Scientist: The target is a trehalose utilisation protein from Bacillales: MKSIYAIVGDYYHAEEPIRQSLNLAMKPLIDSGSYTLEYISAEELMERLATKPAAVILFKEDRINPKDEIIQSWLTEDISAAIVRYVEEGGGFLNWHSGLASYPPDSAFVNMLRGYFISHPPKNQVVRYQGTLPLDNSKEGSKEITFEIMDEHYFVSCDEANTSVFLRSASIDGSSIAGWQHPFGQGKVCCVTPAHNKEGLLHDSMIELLQSSVQAVL

The starting minibinder is: MSDQRRLSELAKRVTLRRFLDLFNEFFARYLEENSLSVELDGGQYYLYKHGDDGEAEPILVANSPYYLYAVFRDVVPDEVRRRFLDFAESR

In silico complex, binder last:
Amino acid sequence: MKSIYAIVGDYYHAEEPIRQSLNLAMKPLIDSGSYTLEYISAEELMERLATKPAAVILFKEDRINPKDEIIQSWLTEDISAAIVRYVEEGGGFLNWHSGLASYPPDSAFVNMLRGYFISHPPKNQVVRYQGTLPLDNSKEGSKEITFEIMDEHYFVSCDEANTSVFLRSASIDGSSIAGWQHPFGQGKVCCVTPAHNKEGLLHDSMIELLQSSVQAVL
Amino acid sequence: MSDQRRLSELAKRVTLRRFLDLFNEFFARYLEENSLSVELDGGQYYLYKHGDDGEAEPILVANSPYYLYAVFRDVVPDEVRRRFLDFAESR
Repeated sequence: MKSIYAIVGDYYHAEEPIRQSLNLAMKPLIDSGSYTLEYISAEELMERLATKPAAVILFKEDRINPKDEIIQSWLTEDISAAIVRYVEEGGGFLNWHSGLASYPPDSAFVNMLRGYFISHPPKNQVVRYQGTLPLDNSKEGSKEITFEIMDEHYFVSCDEANTSVFLRSASIDGSSIAGWQHPFGQGKVCCVTPAHNKEGLLHDSMIELLQSSVQAVL
Repeated sequence: MSDQRRLSELAKRVTLRRFLDLFNEFFARYLEENSLSVELDGGQYYLYKHGDDGEAEPILVANSPYYLYAVFRDVVPDEVRRRFLDFAESR
């Protein structure tokens, strides 16, 4: 039985829909008896990394409260270095939606991710996601995925030369990379941009994508 | 020190509002010539495009000084961006 920890929710992203989405995606792994899923706080992360979980899932931006006059960040240089070391030593890291947002681009954490959020249009749009599912070490062939959701369209910067892009997004506002994965030391990193809204998070194809993305880092 | 590192260090020592004030001061002419404006609301930067009728339409949202600065990376020469950093650091 191996542990998976999830840190989900921030000022702009209610925790409850994210947990619903991830619980659905994780159900096969949990029901198999191979893994446990535990939701933890950002404050617990350093301590919990020492237990060497199989993976960590992050859906949380860096800013504790973006409305504060002076912005406080939860991800210190020490925590950033600890995450990077954990992954280098064999841990899995799934970075999901706002897990790409507001982190310093020159941090060890963002260097490990090889991509970060830049901007989104102010209004939700029909966003088409197209590509393949990220697959684990099982060596099964790539499965194609295409779906549309009415949601926030994340535009990202991605170091394409040093990662494997598997998903792209398009809307009336433009196109972006939307999913990438790469080994990192002895571990694995996967990043996906959908989704912000509950309807997007609970879309059947989103659940399928999330399921495969978790498996890709295990 | 790289431009990315300089921007990160600047972003750590100023508020989001102060960064925007410096940005608007330095890029005022560029913003005016392109019918653009930037506002800060709820910890996020909103870029507006002003139409011929005077209506302002928001066209993107960025949640950090780095990301706001990066929006102009492809349209503003590196030396101009470095002059902005020189300007902002002196203030």

Colleague: All structures and binding changes here are computed, and none is confirmed by measurement.

Scientist: What happens with L60M and V61M in the binder's third strand?

Colleague: The modelled interaction gets weaker. L60 only grazes the target, but V61 pairs its backbone with target H120 and rests against H120 and P122. The variant cannot be placed reliably. Losing valine's strand-favoring branched shape may matter, though either mutation could be responsible.

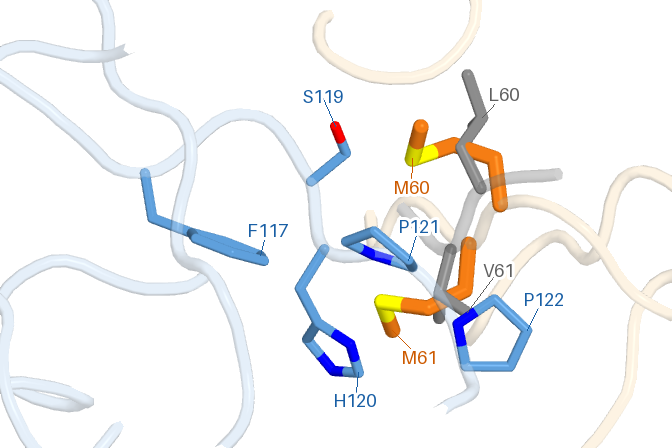
Binder mutations L60M and V61M near target H120 and P122, with old side chains gray, new ones orange and target residues blue. Only one of the repeated predictions is pictured each time, with dashes for its possible hydrogen bonds; the text counts only contacts that most of the models share.

Scientist: And N63D with Y66R?

Colleague: That is predicted to be strongly deleterious. Binder loop residue N63 hydrogen-bonds through backbone to target R63 and touches R63 and F117, while Y66, in helix 3, lies against target P105. The variant's placement is uncertain. Arginine may poorly replace an aromatic ring against proline, but the effects aren't separable.

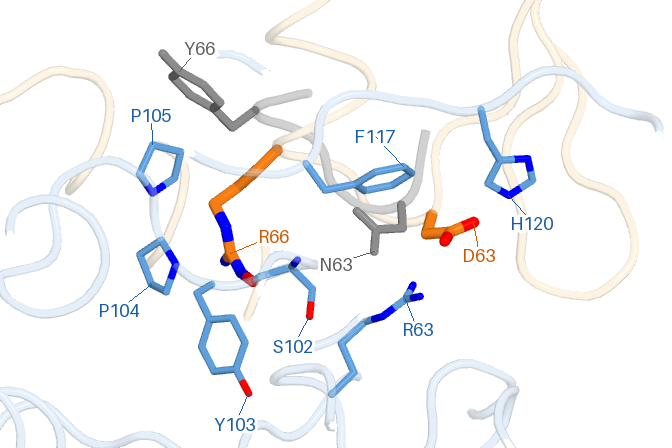
Binder N63D and Y66R with target R63, P105 and F117.

Scientist: What about S8V and A70E?

Colleague: The pair is predicted to be beneficial and becomes the current lead. In helix 1, S8 hydrogen-bonds to target D106, whereas valine packs against P104 and D106. In helix 3, A70 has no stable contact, while the longer glutamate reaches target I118. Added packing at either site may outweigh the lost hydrogen bonds, including one from binder Y67 to the backbone of target F117.

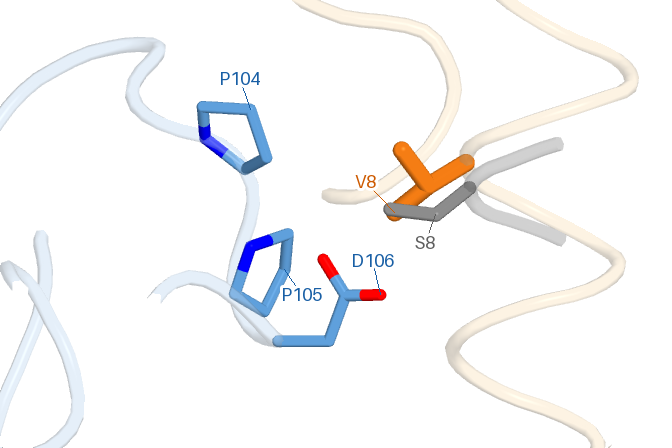
Binder S8V beside target P104, P105 and D106.

Scientist: How do T15D and Y67V fare?

Colleague: The modelled interaction gets much weaker, with no dependable pose. Binder loop residue T15 touches target E69, so aspartate might bring charge repulsion. Y67, in helix 3, contacts target A101, S102 and Y116 through I118, and hydrogen-bonds to the backbone of S102 and Y103. Valine cannot reproduce all that, but this step doesn't show whether it needs to.

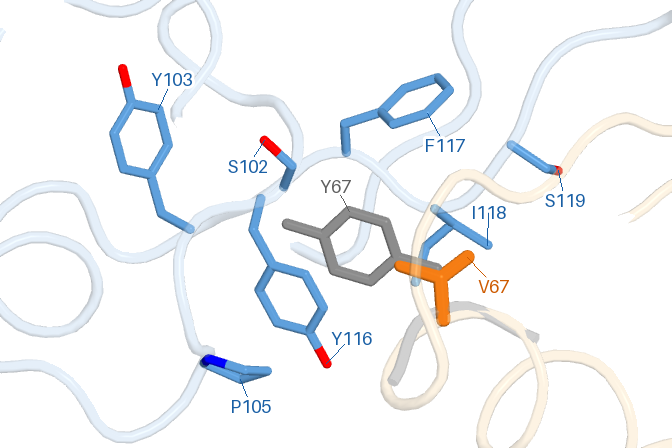
Binder Y67V with target S102, Y103, Y116, F117 and I118.

Scientist: Suppose the current lead takes V8I and E70V.

Colleague: It is expected to be a much weaker binder. V8 sits against target P104 and D106, and E70 against target I118. No trustworthy pose emerges for the variant. Isoleucine might crowd the first site, or valine might suit helix 3 less well than glutamate.

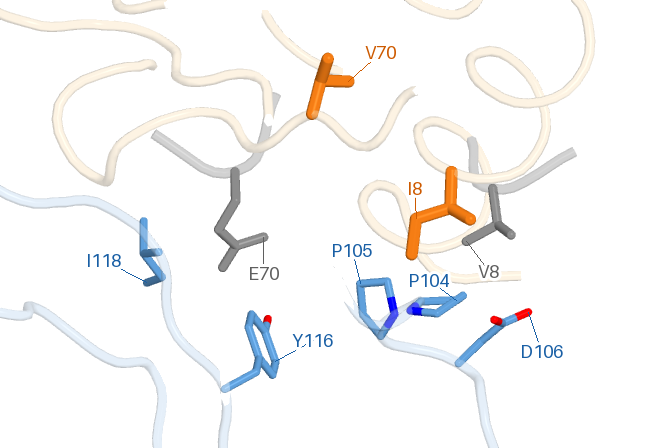
Binder V8I and E70V laid onto the earlier design's pose, near target P104, D106, Y116 and I118.

Scientist: What does Y67D do alone?

Colleague: It is computed to be favorable and is carried forward. Aspartate gives up tyrosine's hydrogen bonds and broad packing, keeping only target I118, while binder V8 gains contact with target P105. The contacts don't readily explain the gain, but the ring appears dispensable. The earlier loss could therefore reflect T15D or something particular to valine.

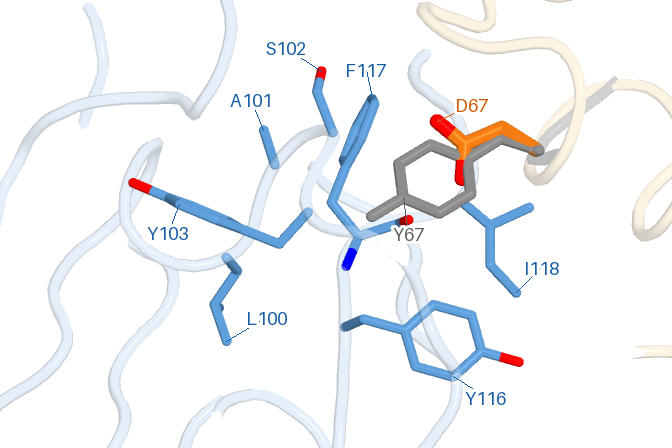
Binder Y67D with target S102, Y103, Y116, F117 and I118.

Scientist: What about Q44E with I59V?

Colleague: That step is predicted to be deleterious. In strand 2, Q44 rests on target Y12. Glutamate keeps that contact, adding a hydrogen bond to Y12 and a salt bridge with target R63. Binder position 59, in strand 3, only brushes target P121 and P122 either way. The loss is unexplained, though shedding water from a charged group can cost more than its bonds repay.

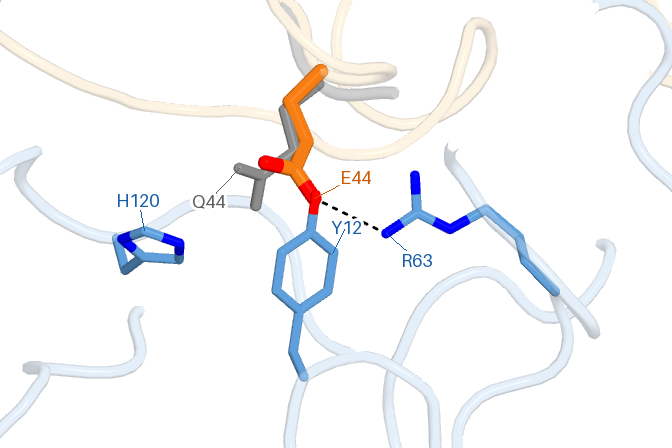
Binder Q44E with target Y12, R63 and H120.

Scientist: And R5L with L60I?

Colleague: The pair is computed to be strongly unfavorable. R5, in helix 1, forms a salt bridge with target D106, while leucine merely touches it. Binder V8 also loses target P104. Position 60 stays marginal to the interface, so the missing charge pair is the likelier cause, though it isn't isolated.

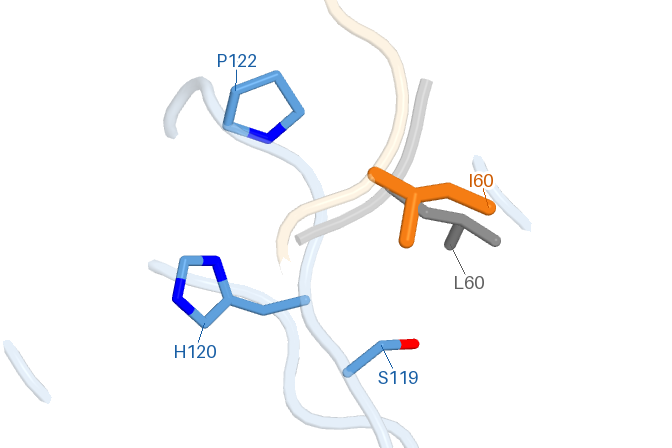
Binder L60I near target S119, H120 and P122.

Scientist: Where do R29D and S64T lead?

Colleague: The modelled interaction gets stronger, making this the current lead. Binder position 29, in helix 2, has no lasting target contact before or after. In the loop, S64 has none either, but threonine, with its extra methyl, packs against target I71 and S102. Binder L16 gains a backbone pairing with target E69, and binder G42 a backbone hydrogen bond to target K67. Threonine plausibly settles this region, although the charge reversal could contribute.

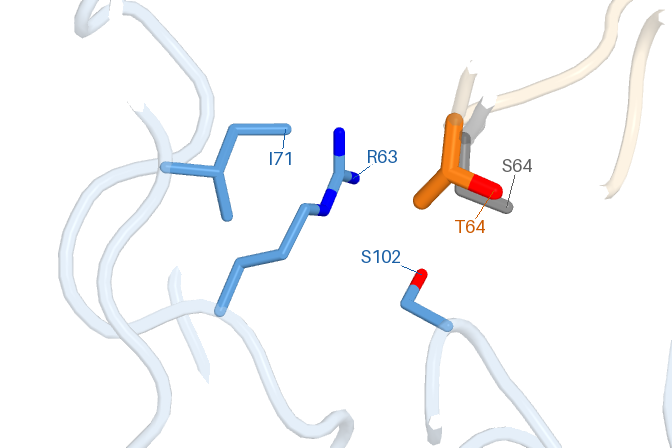
Binder S64T with target R63, I71 and S102.

Scientist: How about V8I with Q44H?

Colleague: That is expected to be a far weaker binder. Isoleucine keeps target P105 and D106 but loses valine's contact with P104. Q44 now only skims target Y12 and H120, whereas histidine packs on Y12 and hydrogen-bonds to Y12 and target R63. Meanwhile, binder G42 loses its bond to target K67. Again, extra bonds at position 44 accompany a predicted loss, though either mutation could cause it.

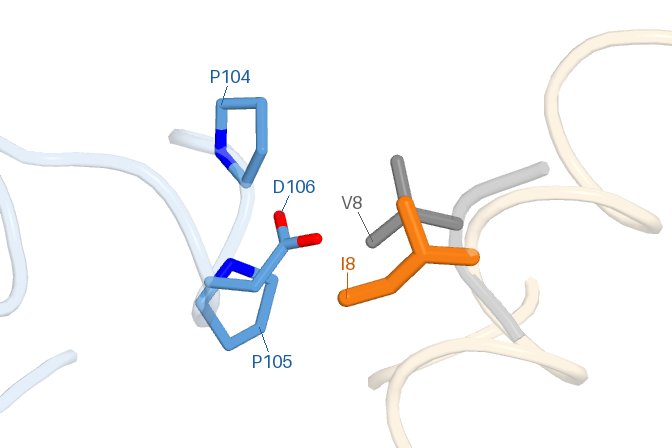
Binder V8I beside target P104, P105 and D106.

Scientist: And V8H with T15Y?

Colleague: They are predicted to be strongly deleterious. Histidine hydrogen-bonds to target D106 but gives up P105. Tyrosine touches target I70, as threonine does in the current lead. The backbone bonds from binder L16 and G42 both disappear, suggesting that added bulk at either site shifts the fit.

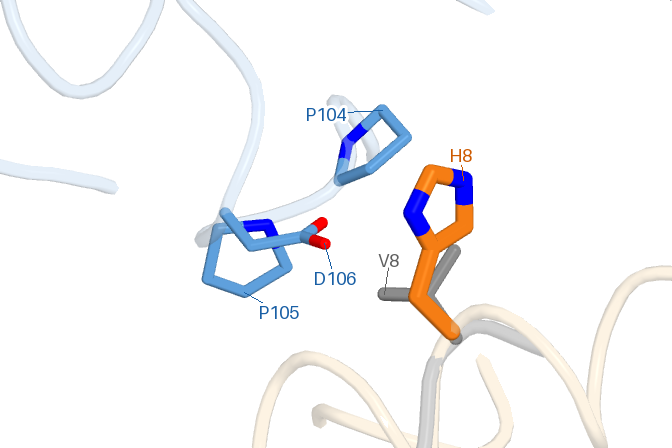
Binder V8H beside target P104, P105 and D106.

Scientist: What does F72L do?

Colleague: It is predicted to be neutral, and the current lead stays. Neither side chain at this helix 3 position makes steady target contact, which probably explains the tolerance.

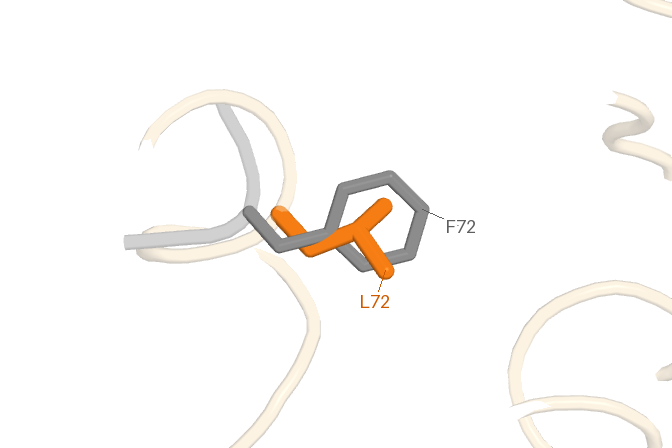
Binder F72L, with no target residue close enough to draw.

Scientist: What about L16F and T64A?

Colleague: The modelled interaction becomes much weaker. Phenylalanine, in helix 2, keeps leucine's contact with target I71, but the backbone pairing with E69 goes. Alanine loses threonine's packing on target I71 and S102, and binder G42 releases target K67. Extra bulk at 16 or too little at 64 could be responsible.

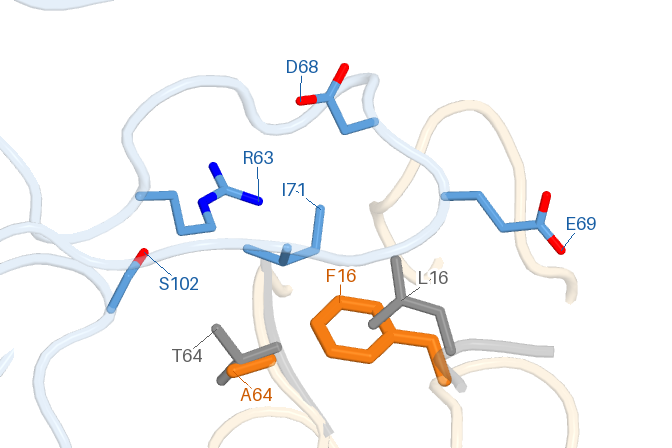
Binder L16F and T64A with target E69, I71 and S102.

Scientist: And T64I by itself?

Colleague: It is computed to be unfavorable. Isoleucine keeps target S102 but loses I71. Binder Q44 gains a hydrogen bond to target Y12, and binder Y66 bonds to and packs against target Y116. However, binder V8 loses target P104, and the backbone bonds from binder L16 and N63 vanish. The site seems to prefer threonine's size or hydroxyl to a larger hydrocarbon.

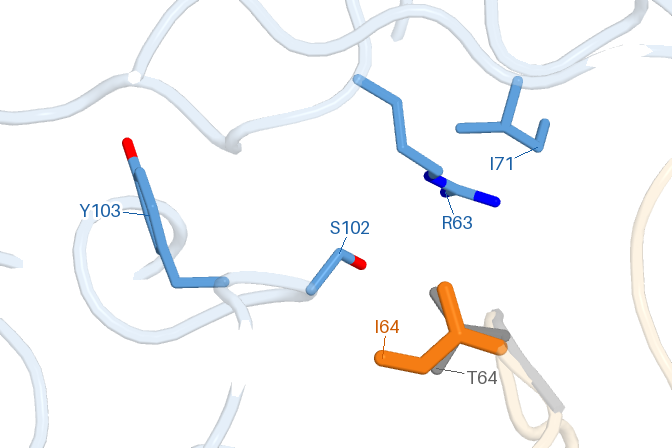
Binder T64I with target R63, I71, S102 and Y103.

Scientist: How do T64S and E70A fare?

Colleague: These reversions are predicted to be strongly deleterious. Serine loses target I71 and S102. In the current lead, E70 hydrogen-bonds to target Y116 and packs on Y116 and I118, while alanine keeps only I118. The backbone bonds from binder L16 and G42 go too. They appear alongside T64, and the L16 bond vanishes with every replacement, suggesting that threonine supports it.

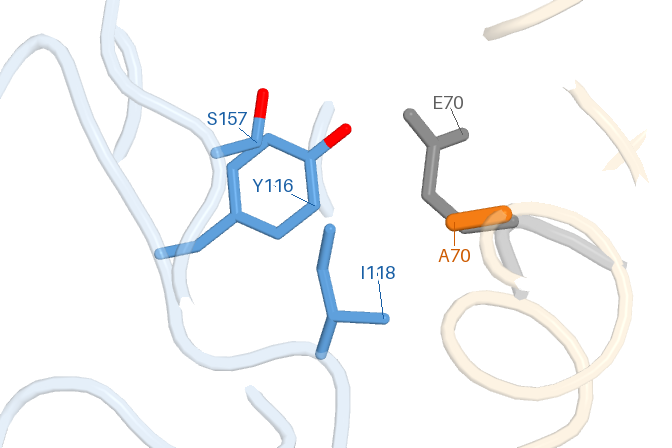
Binder E70A with target Y116, I118 and S157.

Scientist: Which design is best overall?

Colleague: The one carrying S8V, R29D, S64T, Y67D and A70E. It has a confidently modelled interface and is expected to be a much stronger binder than the start: MSDQRRLVELAKRVTLRRFLDLFNEFFADYLEENSLSVELDGGQYYLYKHGDDGEAEPILVANTPYDLYEVFRDVVPDEVRRRFLDFAESR

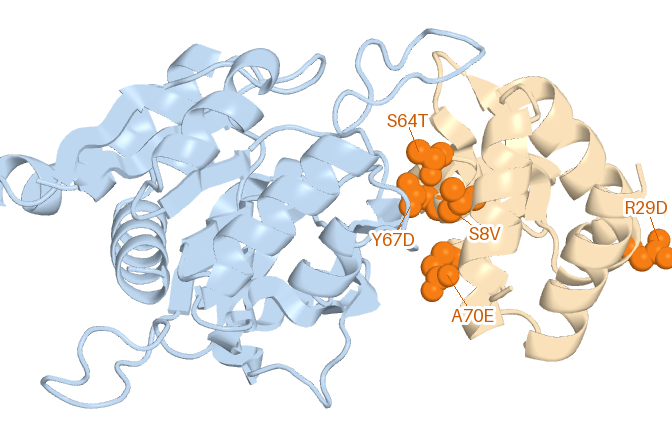
The final complex, with target pale blue, binder pale orange and side chains that differ from the start as orange spheres.

Scientist: What does this target want from a binder?

Colleague: The predictions favor a compact hydrophobic residue at binder position 8 against target P104 through D106, and a positive R5 paired with D106. They favor threonine at 64 against target I71 and S102, aspartate over tyrosine at 67 beside target I118, and glutamate at 70 reaching target Y116. The best model also keeps binder Y66's ring against target S102 through P105, and backbone bonds from binder L16, G42, V61 and N63 to target E69, K67, H120 and R63, respectively.

They argue against enlarging binder positions 8, 15 and 16, resizing T64, or removing R5's charge, and extra polar bonds at 44 bring no evident benefit. Only the preferences at 64 and 67 rest on single mutations, so the others are more tentative.